The target was a YdhG-like domain-containing protein from *Streptococcus*, and the sequence used may be only one domain of it. The binder was a nanobody, a single antibody domain that reaches its target mainly through three loops, CDR1 to CDR3. All structures and all changes in binding described here are predictions of a computational model; none was observed in an experiment. Residues are numbered sequentially along each chain shown.

Target sequence: MKEDSQAVKNYIDMHHVAHRDFLLRLRSMIKAYLPSSCEGIAWSMPSYWQNTYLIHFQAFKHHVNVYVGPEAVAYLQENYPELSFTKRGFQLRYDQEIPTNPLRAVCQWQLQKYGDNDEA

Starting nanobody, the first template: QVQLQESGGGLVQAGGSLRLSCAASGYTIDAFMMGWYRQAPGKEREFVAAINDEGYTMYADSVKGRFTISRDNAKNTVYLQMNSLKPEDTAVYYCAAMYLSGNSTEYWGQGTQVTVSS

Predicted complex (target, then binder):
């Protein structure tokens, strides 16, 4: 995947103006927690790559899905049971605060588990 | 290994319809994000449509309202219904699969040619 921060900005800008600040904050937090990751659009959604895809987010009319995969969900369920889980991640409403601690924790977990080429 | 085989391509008149199929083998697709990409001669491969394991769909702007992606997990198959076809839809269409995990691997089919004549 090639770096394309402008494509992610364009993705956010095509959404309802009321949701753009939320999406920009989510993007900013992911970039802060995955500082060496490649940012771009894959599968029509913002995607973050370091050795493999570590995290994606997909904005909907009333919520955002964050995708991290079922192994990371199991980790989050044990440590942050208050999240609204799906099979492959969790959902955030636009009217809530972004949960900083769970997001940082799952980014660290993904990096530690998958972020190095040494694991085949 | 996931193996993907596209079918249903061909020659069609502008304004016509085609339905592409992608049969998967090796794994069940129920846990995968499934999608279609296309590549016209001299152009980069571009996203067309995707459907995740929960049924949420995504479309490129150029195909919204004309194309519909669906999946049939019982048949291990994903479909692309293409209506109101235009000459600019002419491309090789690739089925793709991605298992959404921290170690995601993308799988690709061989492609099927769609040609839309004016």
């Amino acid at each position: 995947m090639k770096e394309d921060s402008q494509a992610v900005k364009n993705y956010i800008d095509m959404h309802h103006v009321a949701h753009r600040d939320f999406l920009l904050r989510l993007r900013s937090m992911i970039k802060a927690y995955l500082p060496s990751s490649c940012e771009g659009i894959a599968w029509s959604m913002p995607s973050y790559w370091q050795n493999t895809y570590l995290i994606h987010f997909q904005a909907f009319k009333h919520h955002v899905n964050v995708y991290v995969g079922p192994e990371a969900v199991a980790y989050l369920q044990e440590n942050y049971p208050e999240l609204s889980f799906t099979k492959r991640g969790f959902q955030l409403r636009y009217d809530q605060e972004i949960p900083t601690n769970p997001l940082r924790a799952v980014c660290q977990w993904q990096l530690q588990k998958y972020g190095d080429n040494d694991e085949a | 290994q996931v193996q993907l085989q596209e079918s249903g391509g061909g020659l069609v008149q502008a304004g016509g319809s085609l339905r592409l199929s992608c049969a998967a083998s090796g794994y069940t697709i129920d846990a995968f994000m499934m999608g279609w990409y296309r590549q016209a001669p001299g152009k980069e491969r571009e996203f067309v449509a995707a459907i995740n394991d929960e049924g949420y769909t995504m479309y490129a702007d150029s195909v919204k309202g004309r194309f519909t992606i669906s999946r049939d997990n019982a048949k291990n198959t994903v479909y692309l219904q293409m209506n109101s076809l235009k000459p600019e839809d002419t491309a090789v269409y690739y089925c793709a699969a991605m298992y959404l995990s921290g170690n995601s691997t993308e799988y690709w089919g061989q492609g099927t040619q769609v040609t839309v004549s004016s």

The site combined an aromatic, largely nonpolar surface with a basic corner. Trp43, Ser44, Tyr53 and Phe60 of the target lay in loops, beside strand residues such as Met45, Leu54, His56 and Tyr67. The target's Lys87 and Arg88 supplied positive charge, and its Tyr114 stood on a nearby helix. In the starting model, the binder's Met33, Tyr37, Phe47, Ala50, Ala96 and Met98 gathered around the target's Trp43, while the binder's Asp53 formed a salt bridge with the target's Arg88.

## Mutant 1: positions 50, 99 and 104

The first mutant carried leucine in place of Ala50 (CDR2), alanine in place of Tyr99 and proline in place of Ser104 (both CDR3). It was expected to be a weaker binder than the template, which was retained. Leu50 still lay against the target's Trp43, as Ala50 had. Ala99 lost Tyr99's contact with the target's Arg88, and Pro104 lost Ser104's contact with the target's Tyr53. Binder residues Phe47, Met58 and Asn103 also gave up contacts, only partly offset by new ones from Met33 to Tyr67 and from Glu54 to Gln91. The smaller contact surface may explain the result, but the three substitutions cannot be separated.

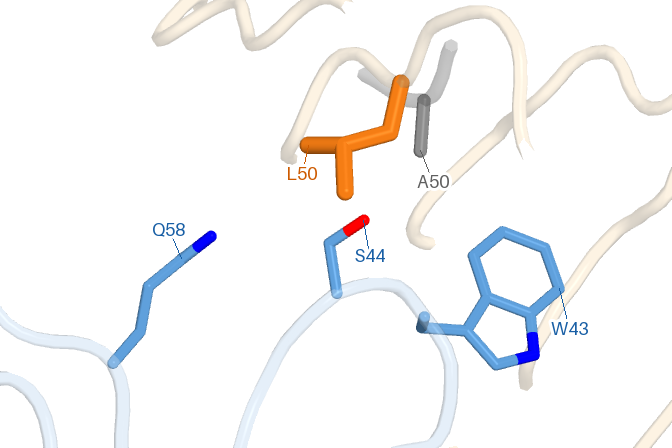
Close-up of leucine in place of Ala50, with the old side chain in gray, the new one in orange and the target's Trp43, Ser44 and Gln58 in blue. Only one of the repeated predictions is pictured each time, with dashes for its possible hydrogen bonds; the description keeps to bonds found in a majority of the models.

## Mutant 2: positions 54 and 99

Valine replaced Glu54 in CDR2, and histidine replaced Tyr99 in CDR3. Predicted binding was greatly reduced, and the template stood. Glu54 had made only light contact with the target's Asn65 and Thr86, and Tyr99 had rested against Arg88. The mutant could not be placed reliably on the target, so its contacts cannot be compared. Valine removed a negative charge close to the target's basic corner, which may have contributed, although the change at Tyr99 came with it.

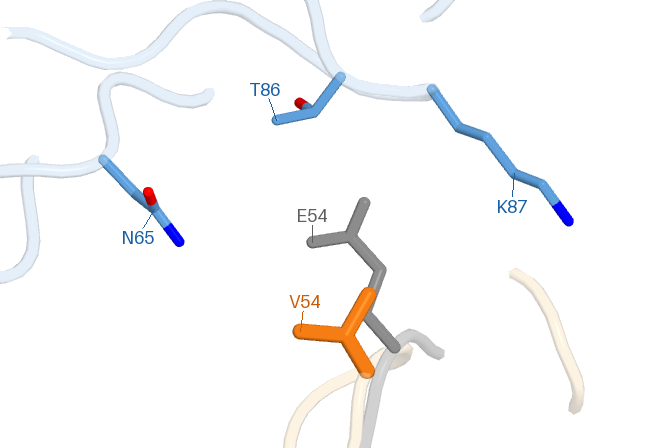
Close-up of valine in place of Glu54, near the target's Asn65, Thr86 and Lys87.

## Mutant 3: position 104

The single substitution here was isoleucine in place of Ser104, in CDR3. The mutant was expected to be a far weaker binder, so serine was kept. In the template, Ser104 sat against the target's Tyr53. No dependable placement emerged for the mutant, and the fate of that contact is therefore unknown. Isoleucine is bulkier than serine and lacks its hydroxyl group; either difference could have made it a poor fit here.

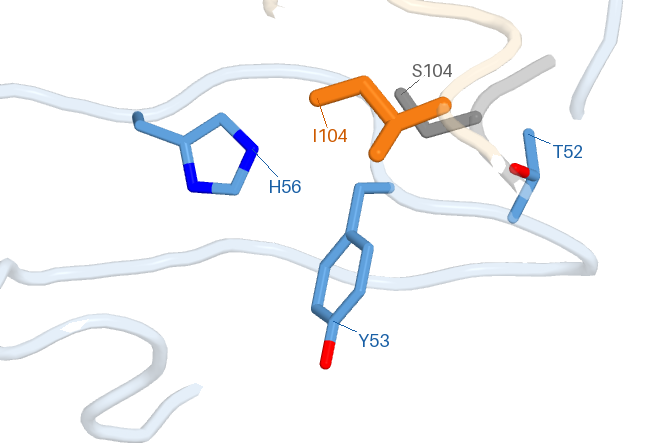
Close-up of isoleucine in place of Ser104, near the target's Thr52, Tyr53 and His56.

## Mutant 4: position 53

Serine in place of Asp53, in CDR2, was expected to reduce affinity, and the template was left unchanged. Asp53 had formed a salt bridge with the target's Arg88. Ser53 still reached that arginine, but through a hydrogen bond alone. The likely reason is the loss of charge: serine is polar but cannot offer the negative group that pairs with a positively charged arginine.

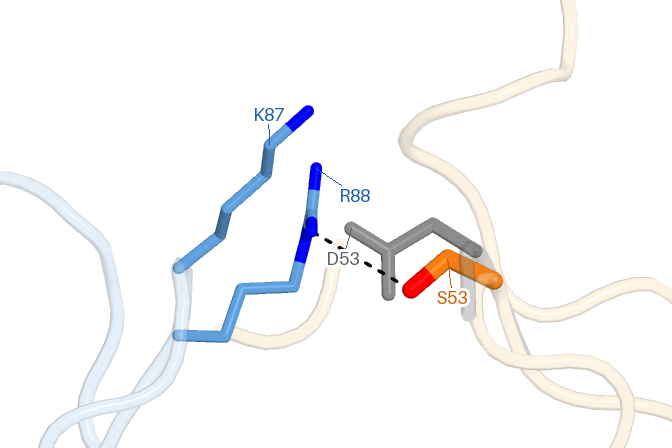
Close-up of serine in place of Asp53, near the target's Lys87 and Arg88.

## Mutant 5: positions 56, 97 and 100

This mutant combined methionine in place of Tyr56 (CDR2) with lysine in place of Ala97 and isoleucine in place of Leu100 (both CDR3). Predicted binding was much reduced, and none of the three was carried forward. Tyr56 had lain against the target's Phe60, Ala97 had lightly touched Trp43, and Leu100 had covered Tyr67 and Arg88. The model gave no trustworthy position for the mutant. Lysine brought length and charge to a place held by a small residue, a plausible source of trouble, but the other two substitutions may have mattered as much.

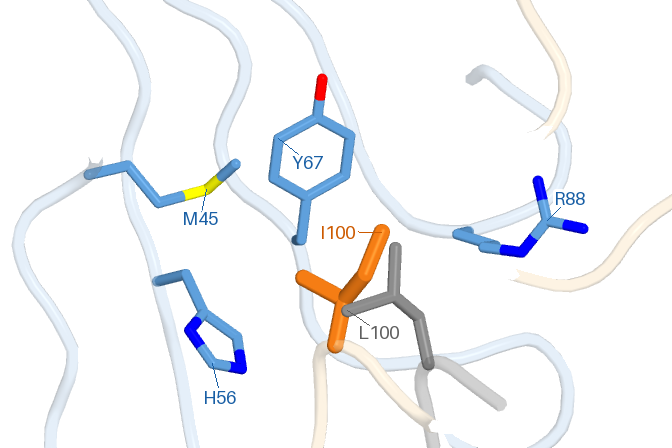
Close-up of isoleucine in place of Leu100, near the target's Met45, His56, Tyr67 and Arg88.

## Mutant 6: position 31

Methionine took the place of Ala31, in CDR1. The mutant was expected to be a weaker binder, and alanine stayed in the template. The backbone of Ala31 had made a hydrogen bond to the target's Arg88. With Met31 that bond was gone, leaving only slight contact with Lys87 and Arg88. The larger side chain may have prevented the backbone from keeping its place.

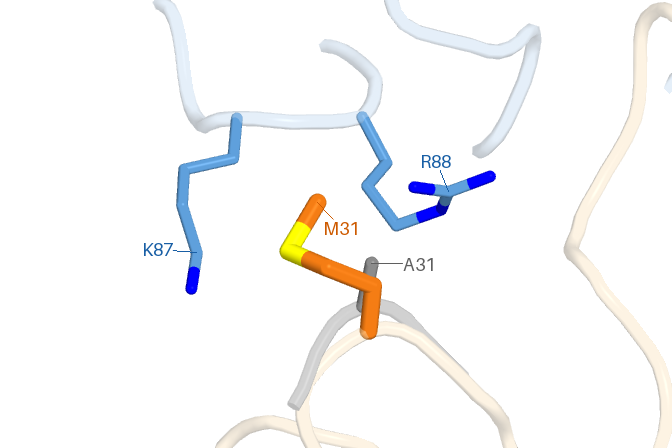
Close-up of methionine in place of Ala31, near the target's Lys87 and Arg88.

## Mutant 7: position 101

Valine in place of Ser101, in CDR3, was expected to enhance affinity, and the mutant became the new template. Ser101 had only grazed the target, near Tyr53 and the stretch from Val68 to Glu71. Val101 settled against the target's Leu54, Val68, Gly69 and Tyr114. A nonpolar side chain probably suits this mostly nonpolar patch better than serine's hydroxyl. The gain came despite the loss of Ala31's backbone hydrogen bond to Arg88, so that bond was not indispensable in this model.

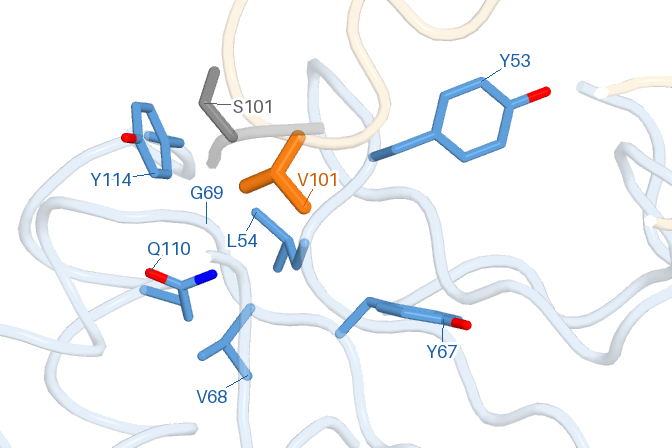
Close-up of valine in place of Ser101, near the target's Tyr53, Leu54, Tyr67, Val68, Gly69, Gln110 and Tyr114.

## Mutant 8: positions 52, 54 and 58

Three CDR2 substitutions were made on the Val101 template: aspartate in place of Asn52, aspartate in place of Glu54 and tryptophan in place of Met58. Predicted binding was greatly improved, and all three were carried forward. Asn52 had made slight contact with the target's Tyr67; Asp52 lay against it and hydrogen-bonded to it. Asp54 kept Glu54's contacts with Thr86 and Lys87, including a side-chain hydrogen bond to the backbone of Lys87, but lost the one to the backbone of Arg88. Met58 had touched Trp43 and Met45. Trp58 covered Met45, Gln58, Phe60 and Tyr67, and its side chain hydrogen-bonded to the backbone of Trp43.

Elsewhere, Ala31 regained its backbone bond to Arg88, and Asp53 gained contacts with Lys87. Tryptophan's large aromatic surface may have helped, but the three substitutions were not tested apart.

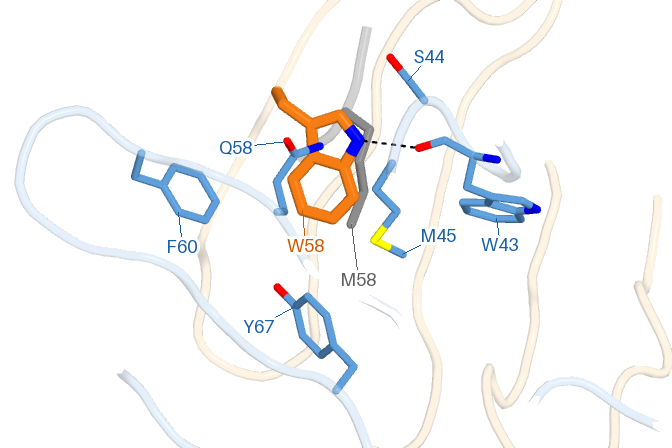
Close-up of tryptophan in place of Met58, near the target's Trp43, Ser44, Met45, Gln58, Phe60 and Tyr67.

## Mutant 9: position 31

Position 31 was revisited with glycine in place of Ala31. Predicted binding was essentially unchanged, and the template kept its alanine. The backbone hydrogen bond to the target's Arg88 was present before and after. Since that bond does not involve the side chain, removing alanine's small methyl group probably cost little.

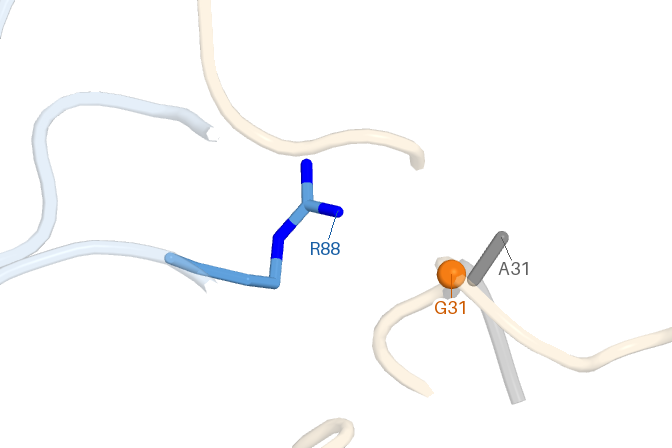
Close-up of glycine in place of Ala31, near the target's Arg88.

## Mutant 10: positions 54, 99 and 103

Glutamate in place of Asp54 was combined with arginine in place of Tyr99 and glutamine in place of Asn103. The mutant was expected to bind about as well as the template, which was not replaced. Glu54 reproduced Asp54's contacts with the target's Thr86 and Lys87, and Gln103 touched Thr52 as lightly as Asn103 had. Arg99 lost Tyr99's contacts with Pro70 and Arg88, perhaps because two positive charges repel. Other changes ran both ways: Met33 reached Met45 and Leu100 reached Arg88, while Ala50 left Trp43 and Asp53 lost its contacts with Lys87.

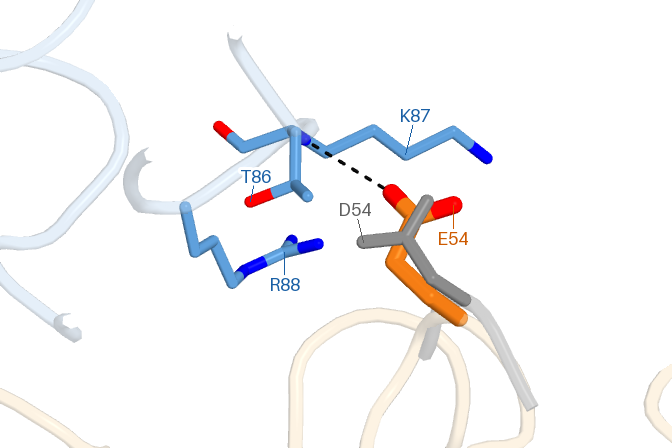
Close-up of glutamate in place of Asp54, near the target's Thr86, Lys87 and Arg88.

## Mutant 11: position 97

A lone substitution, glutamine in place of Ala97, was expected to make a far weaker binder. Alanine was retained. Its light contact with the target's Trp43 disappeared, and Gln97 found no lasting partner. Around it, Tyr37 and Ala50 no longer lay against Trp43, and Phe47 left Ser44. New polar contacts appeared, including a salt bridge from the binder's Asp53 to the target's Lys87, yet the prediction still fell sharply. A longer, polar side chain probably disturbed the packing near Trp43.

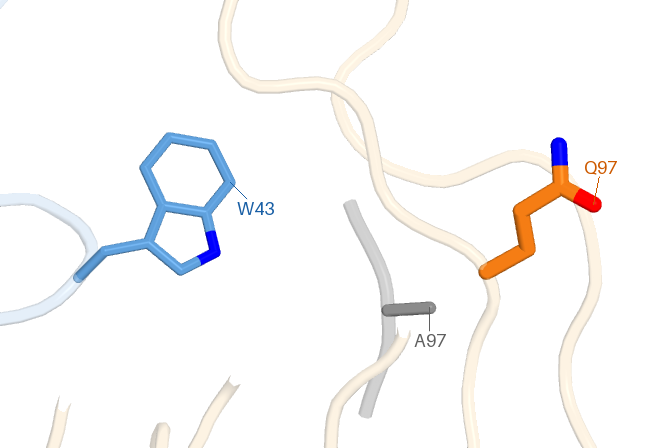
Close-up of glutamine in place of Ala97, near the target's Trp43.

## Mutant 12: positions 101 and 104

Glutamine in place of Val101 was paired with threonine in place of Ser104. Predicted binding was unchanged, and neither substitution was adopted. Gln101 gave up Val101's contacts with the target's Leu54, Val68, Gly69 and Tyr114, and instead lay against Pro70 and Glu71, with a hydrogen bond to Glu71. Thr104 kept Ser104's contact with Tyr53 and added hydrogen bonds to Thr52. Further contacts were both won and lost, among them Tyr99's with Arg88. The new polar contacts may have offset the nonpolar ones given up.

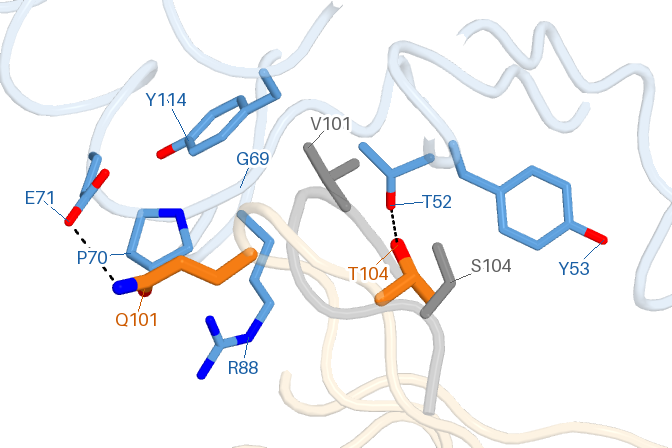
Close-up of glutamine in place of Val101 and threonine in place of Ser104, near the target's Thr52, Tyr53, Gly69, Pro70, Glu71, Arg88 and Tyr114.

## Mutant 13: positions 33 and 98

Phenylalanine in place of Met33, in CDR1, was joined by serine in place of Met98, in CDR3. The pair was expected to enhance affinity, and both entered the template. Met33 had rested against the target's Trp43; Phe33 touched Trp43, Tyr67 and Arg88. Ser98 kept Met98's contact with Trp43 but lost the one with Tyr53. Leu100 now reached both Trp43 and Tyr53, though it left Tyr67 and lost a backbone hydrogen bond to His56. The smaller Ser98 may have made room for Leu100, but the share owed to each substitution is unknown.

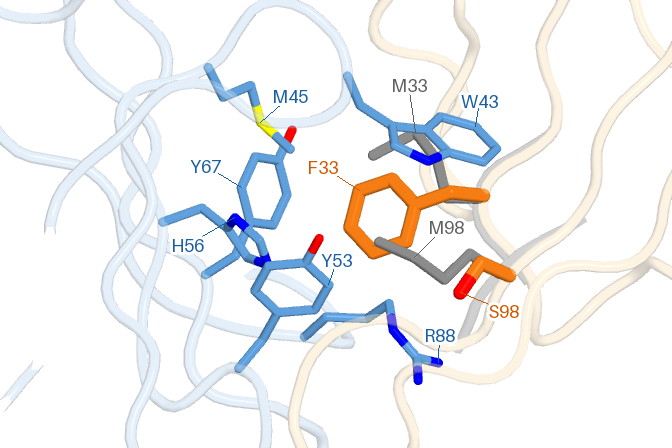
Close-up of phenylalanine in place of Met33 and serine in place of Met98, near the target's Trp43, Met45, Tyr53, His56, Tyr67 and Arg88.

## Mutant 14: positions 100 and 102

Valine in place of Leu100 and aspartate in place of Gly102 altered the middle of CDR3. Affinity was expected to be greatly reduced, and the template stood. Leu100 had contacted the target's Trp43, Tyr53 and His56, whereas Val100 touched only Pro70. Gly102 had shared a backbone-to-backbone hydrogen bond with Tyr53; Asp102 had no stable contact. Phe32 gained contacts with Tyr67 and Gly69, but Ala31 lost its backbone bond to Arg88. Valine's shorter side chain may have been unable to replace leucine's contacts, although the change at Gly102 could equally be responsible.

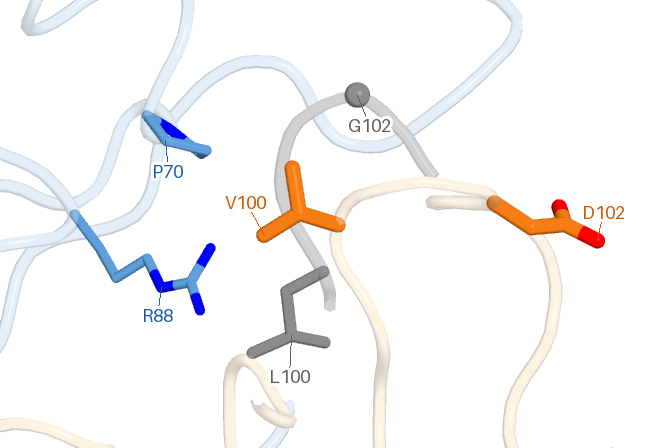
Close-up of valine in place of Leu100 and aspartate in place of Gly102, with the old binder laid onto the new pose and the target's Pro70 and Arg88 drawn.

## Mutant 15: positions 33 and 97

Methionine was placed at two positions, in place of Phe33 and of Ala97. The mutant was expected to be neither stronger nor weaker than the template, and the template was kept. Met33 held on to the target's Trp43 and Tyr67 but released Arg88. Met97 touched Trp43 as lightly as Ala97 had. Trp58 also gained contact with Tyr67, and Tyr99 a hydrogen bond to Glu71. Both new side chains were nonpolar, which may be why the surroundings of Trp43 tolerated them.

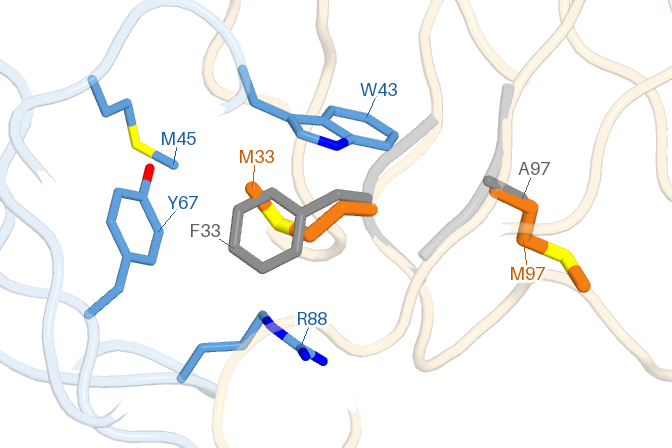
Close-up of methionine in place of Phe33 and of Ala97, near the target's Trp43, Met45, Tyr67 and Arg88.

## Mutant 16: position 99

Glutamate in place of Tyr99 left predicted binding unchanged, and tyrosine remained in the template. In this template, Tyr99 had only skimmed the target's Arg88, and Glu99 made no lasting contact at all. Its negative charge might have been expected to attract the arginine, but no such pairing appeared. With so little contact to lose, the side chain at this position probably mattered little.

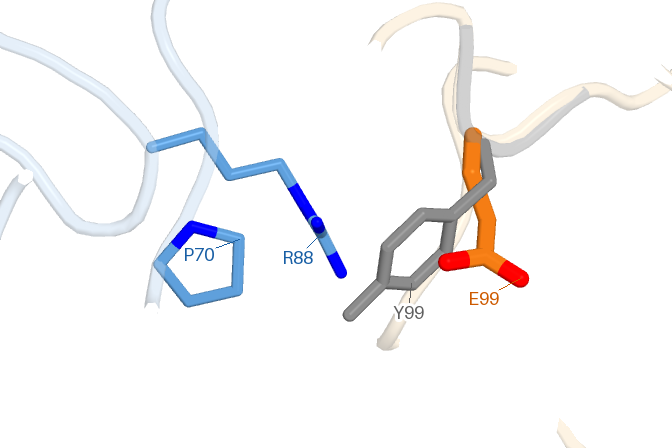
Close-up of glutamate in place of Tyr99, near the target's Pro70 and Arg88.

## Mutant 17: positions 53, 54 and 100

Glutamate in place of Asp53, threonine in place of Asp54 and tryptophan in place of Leu100 were introduced together. The mutant was expected to be a much weaker binder, and none of them was kept. Glu53 still touched the target's Lys87 and Arg88 and hydrogen-bonded to Thr86 and to the backbone of Arg88, but the salt bridge with Arg88 was gone. Thr54 kept Thr86 and lost Lys87. Trp100 left Trp43, Tyr53 and His56 for Gly69, Pro70 and Tyr114, and Val101 lost Leu54 and Val68. Tryptophan may simply have been too large for leucine's place, but the weakened charge pairing could also have contributed.

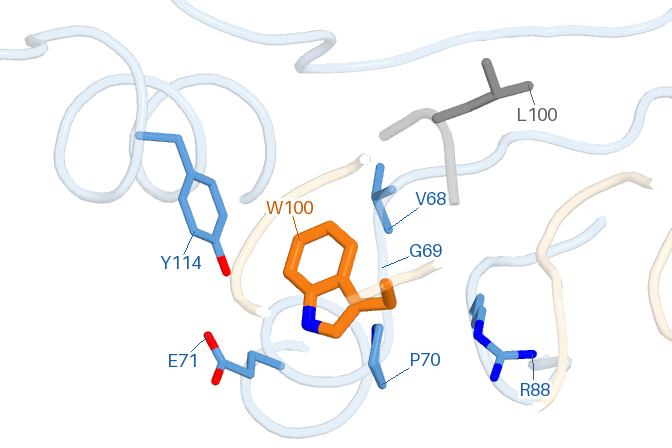
Close-up of tryptophan in place of Leu100, with the old binder laid onto the new pose and the target's Val68, Gly69, Pro70, Glu71, Arg88 and Tyr114 drawn.

## Mutant 18: position 57

Valine in place of Thr57, in CDR2, had no appreciable effect on predicted binding, and threonine was retained. Both side chains made the same faint contact with the target's Phe60. Exchanging a polar side chain for a nonpolar one of similar size probably mattered little where the target was hardly touched.

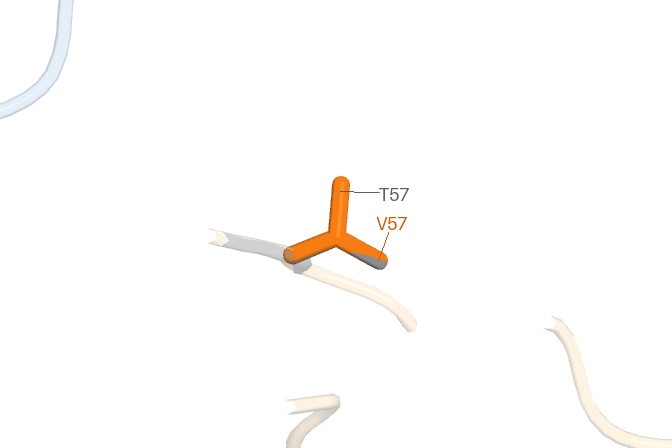
Close-up of valine in place of Thr57, where no target residue is close enough to be drawn.

## The final design and what the site favors

The best design was the template that emerged from mutant 13. It differed from the start by Phe33, Asp52, Asp54, Trp58, Ser98 and Val101, and was expected to be a far stronger binder than the starting nanobody.

Final sequence: QVQLQESGGGLVQAGGSLRLSCAASGYTIDAFFMGWYRQAPGKEREFVAAIDDDGYTWYADSVKGRFTISRDNAKNTVYLQMNSLKPEDTAVYYCAASYLVGNSTEYWGQGTQVTVSS

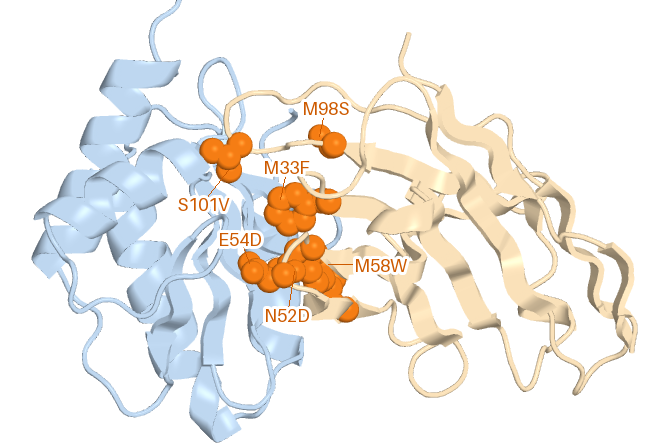
The whole final complex, with the target in pale blue, the binder in pale orange and the side chains that differ from the start shown as orange spheres.

The predictions favor a binder that surrounds the target's Trp43 with nonpolar and aromatic side chains. Phe33, Phe47, Ala50, Trp58 and Leu100 did so in the final model. Methionine also appeared acceptable at position 33, so an aromatic ring there was not clearly required. Position 97 favored a nonpolar residue: glutamine alone was strongly unfavorable, lysine appeared in a failed combination, and methionine was tolerated alongside another change. Leucine is the safest choice at position 100, since isoleucine, valine and tryptophan all occurred in much weaker mutants, though never alone.

The target's basic corner called for negative charge. Aspartate at position 53 was favored over serine, and glutamate there appeared only in a failed combination. At position 54, aspartate and glutamate both served, while valine and threonine accompanied large losses. Position 31 needed a small residue, alanine or glycine, rather than methionine. Asp52, facing the target's Tyr67, and Trp58 arrived together in the largest single improvement, so their separate worth remains open.

Valine at position 101 suited the patch around the target's Leu54 and Val68, although glutamine, paired with Thr104, did as well by other contacts. Position 104, beside the target's Tyr53, favored a small hydroxyl-bearing residue and disfavored isoleucine. Gly102 is best left alone, as its only replacement came in a failed pair. Positions 57 and 99 appeared more permissive, since single substitutions there changed little, and they offer the least promising route to a stronger predicted binder.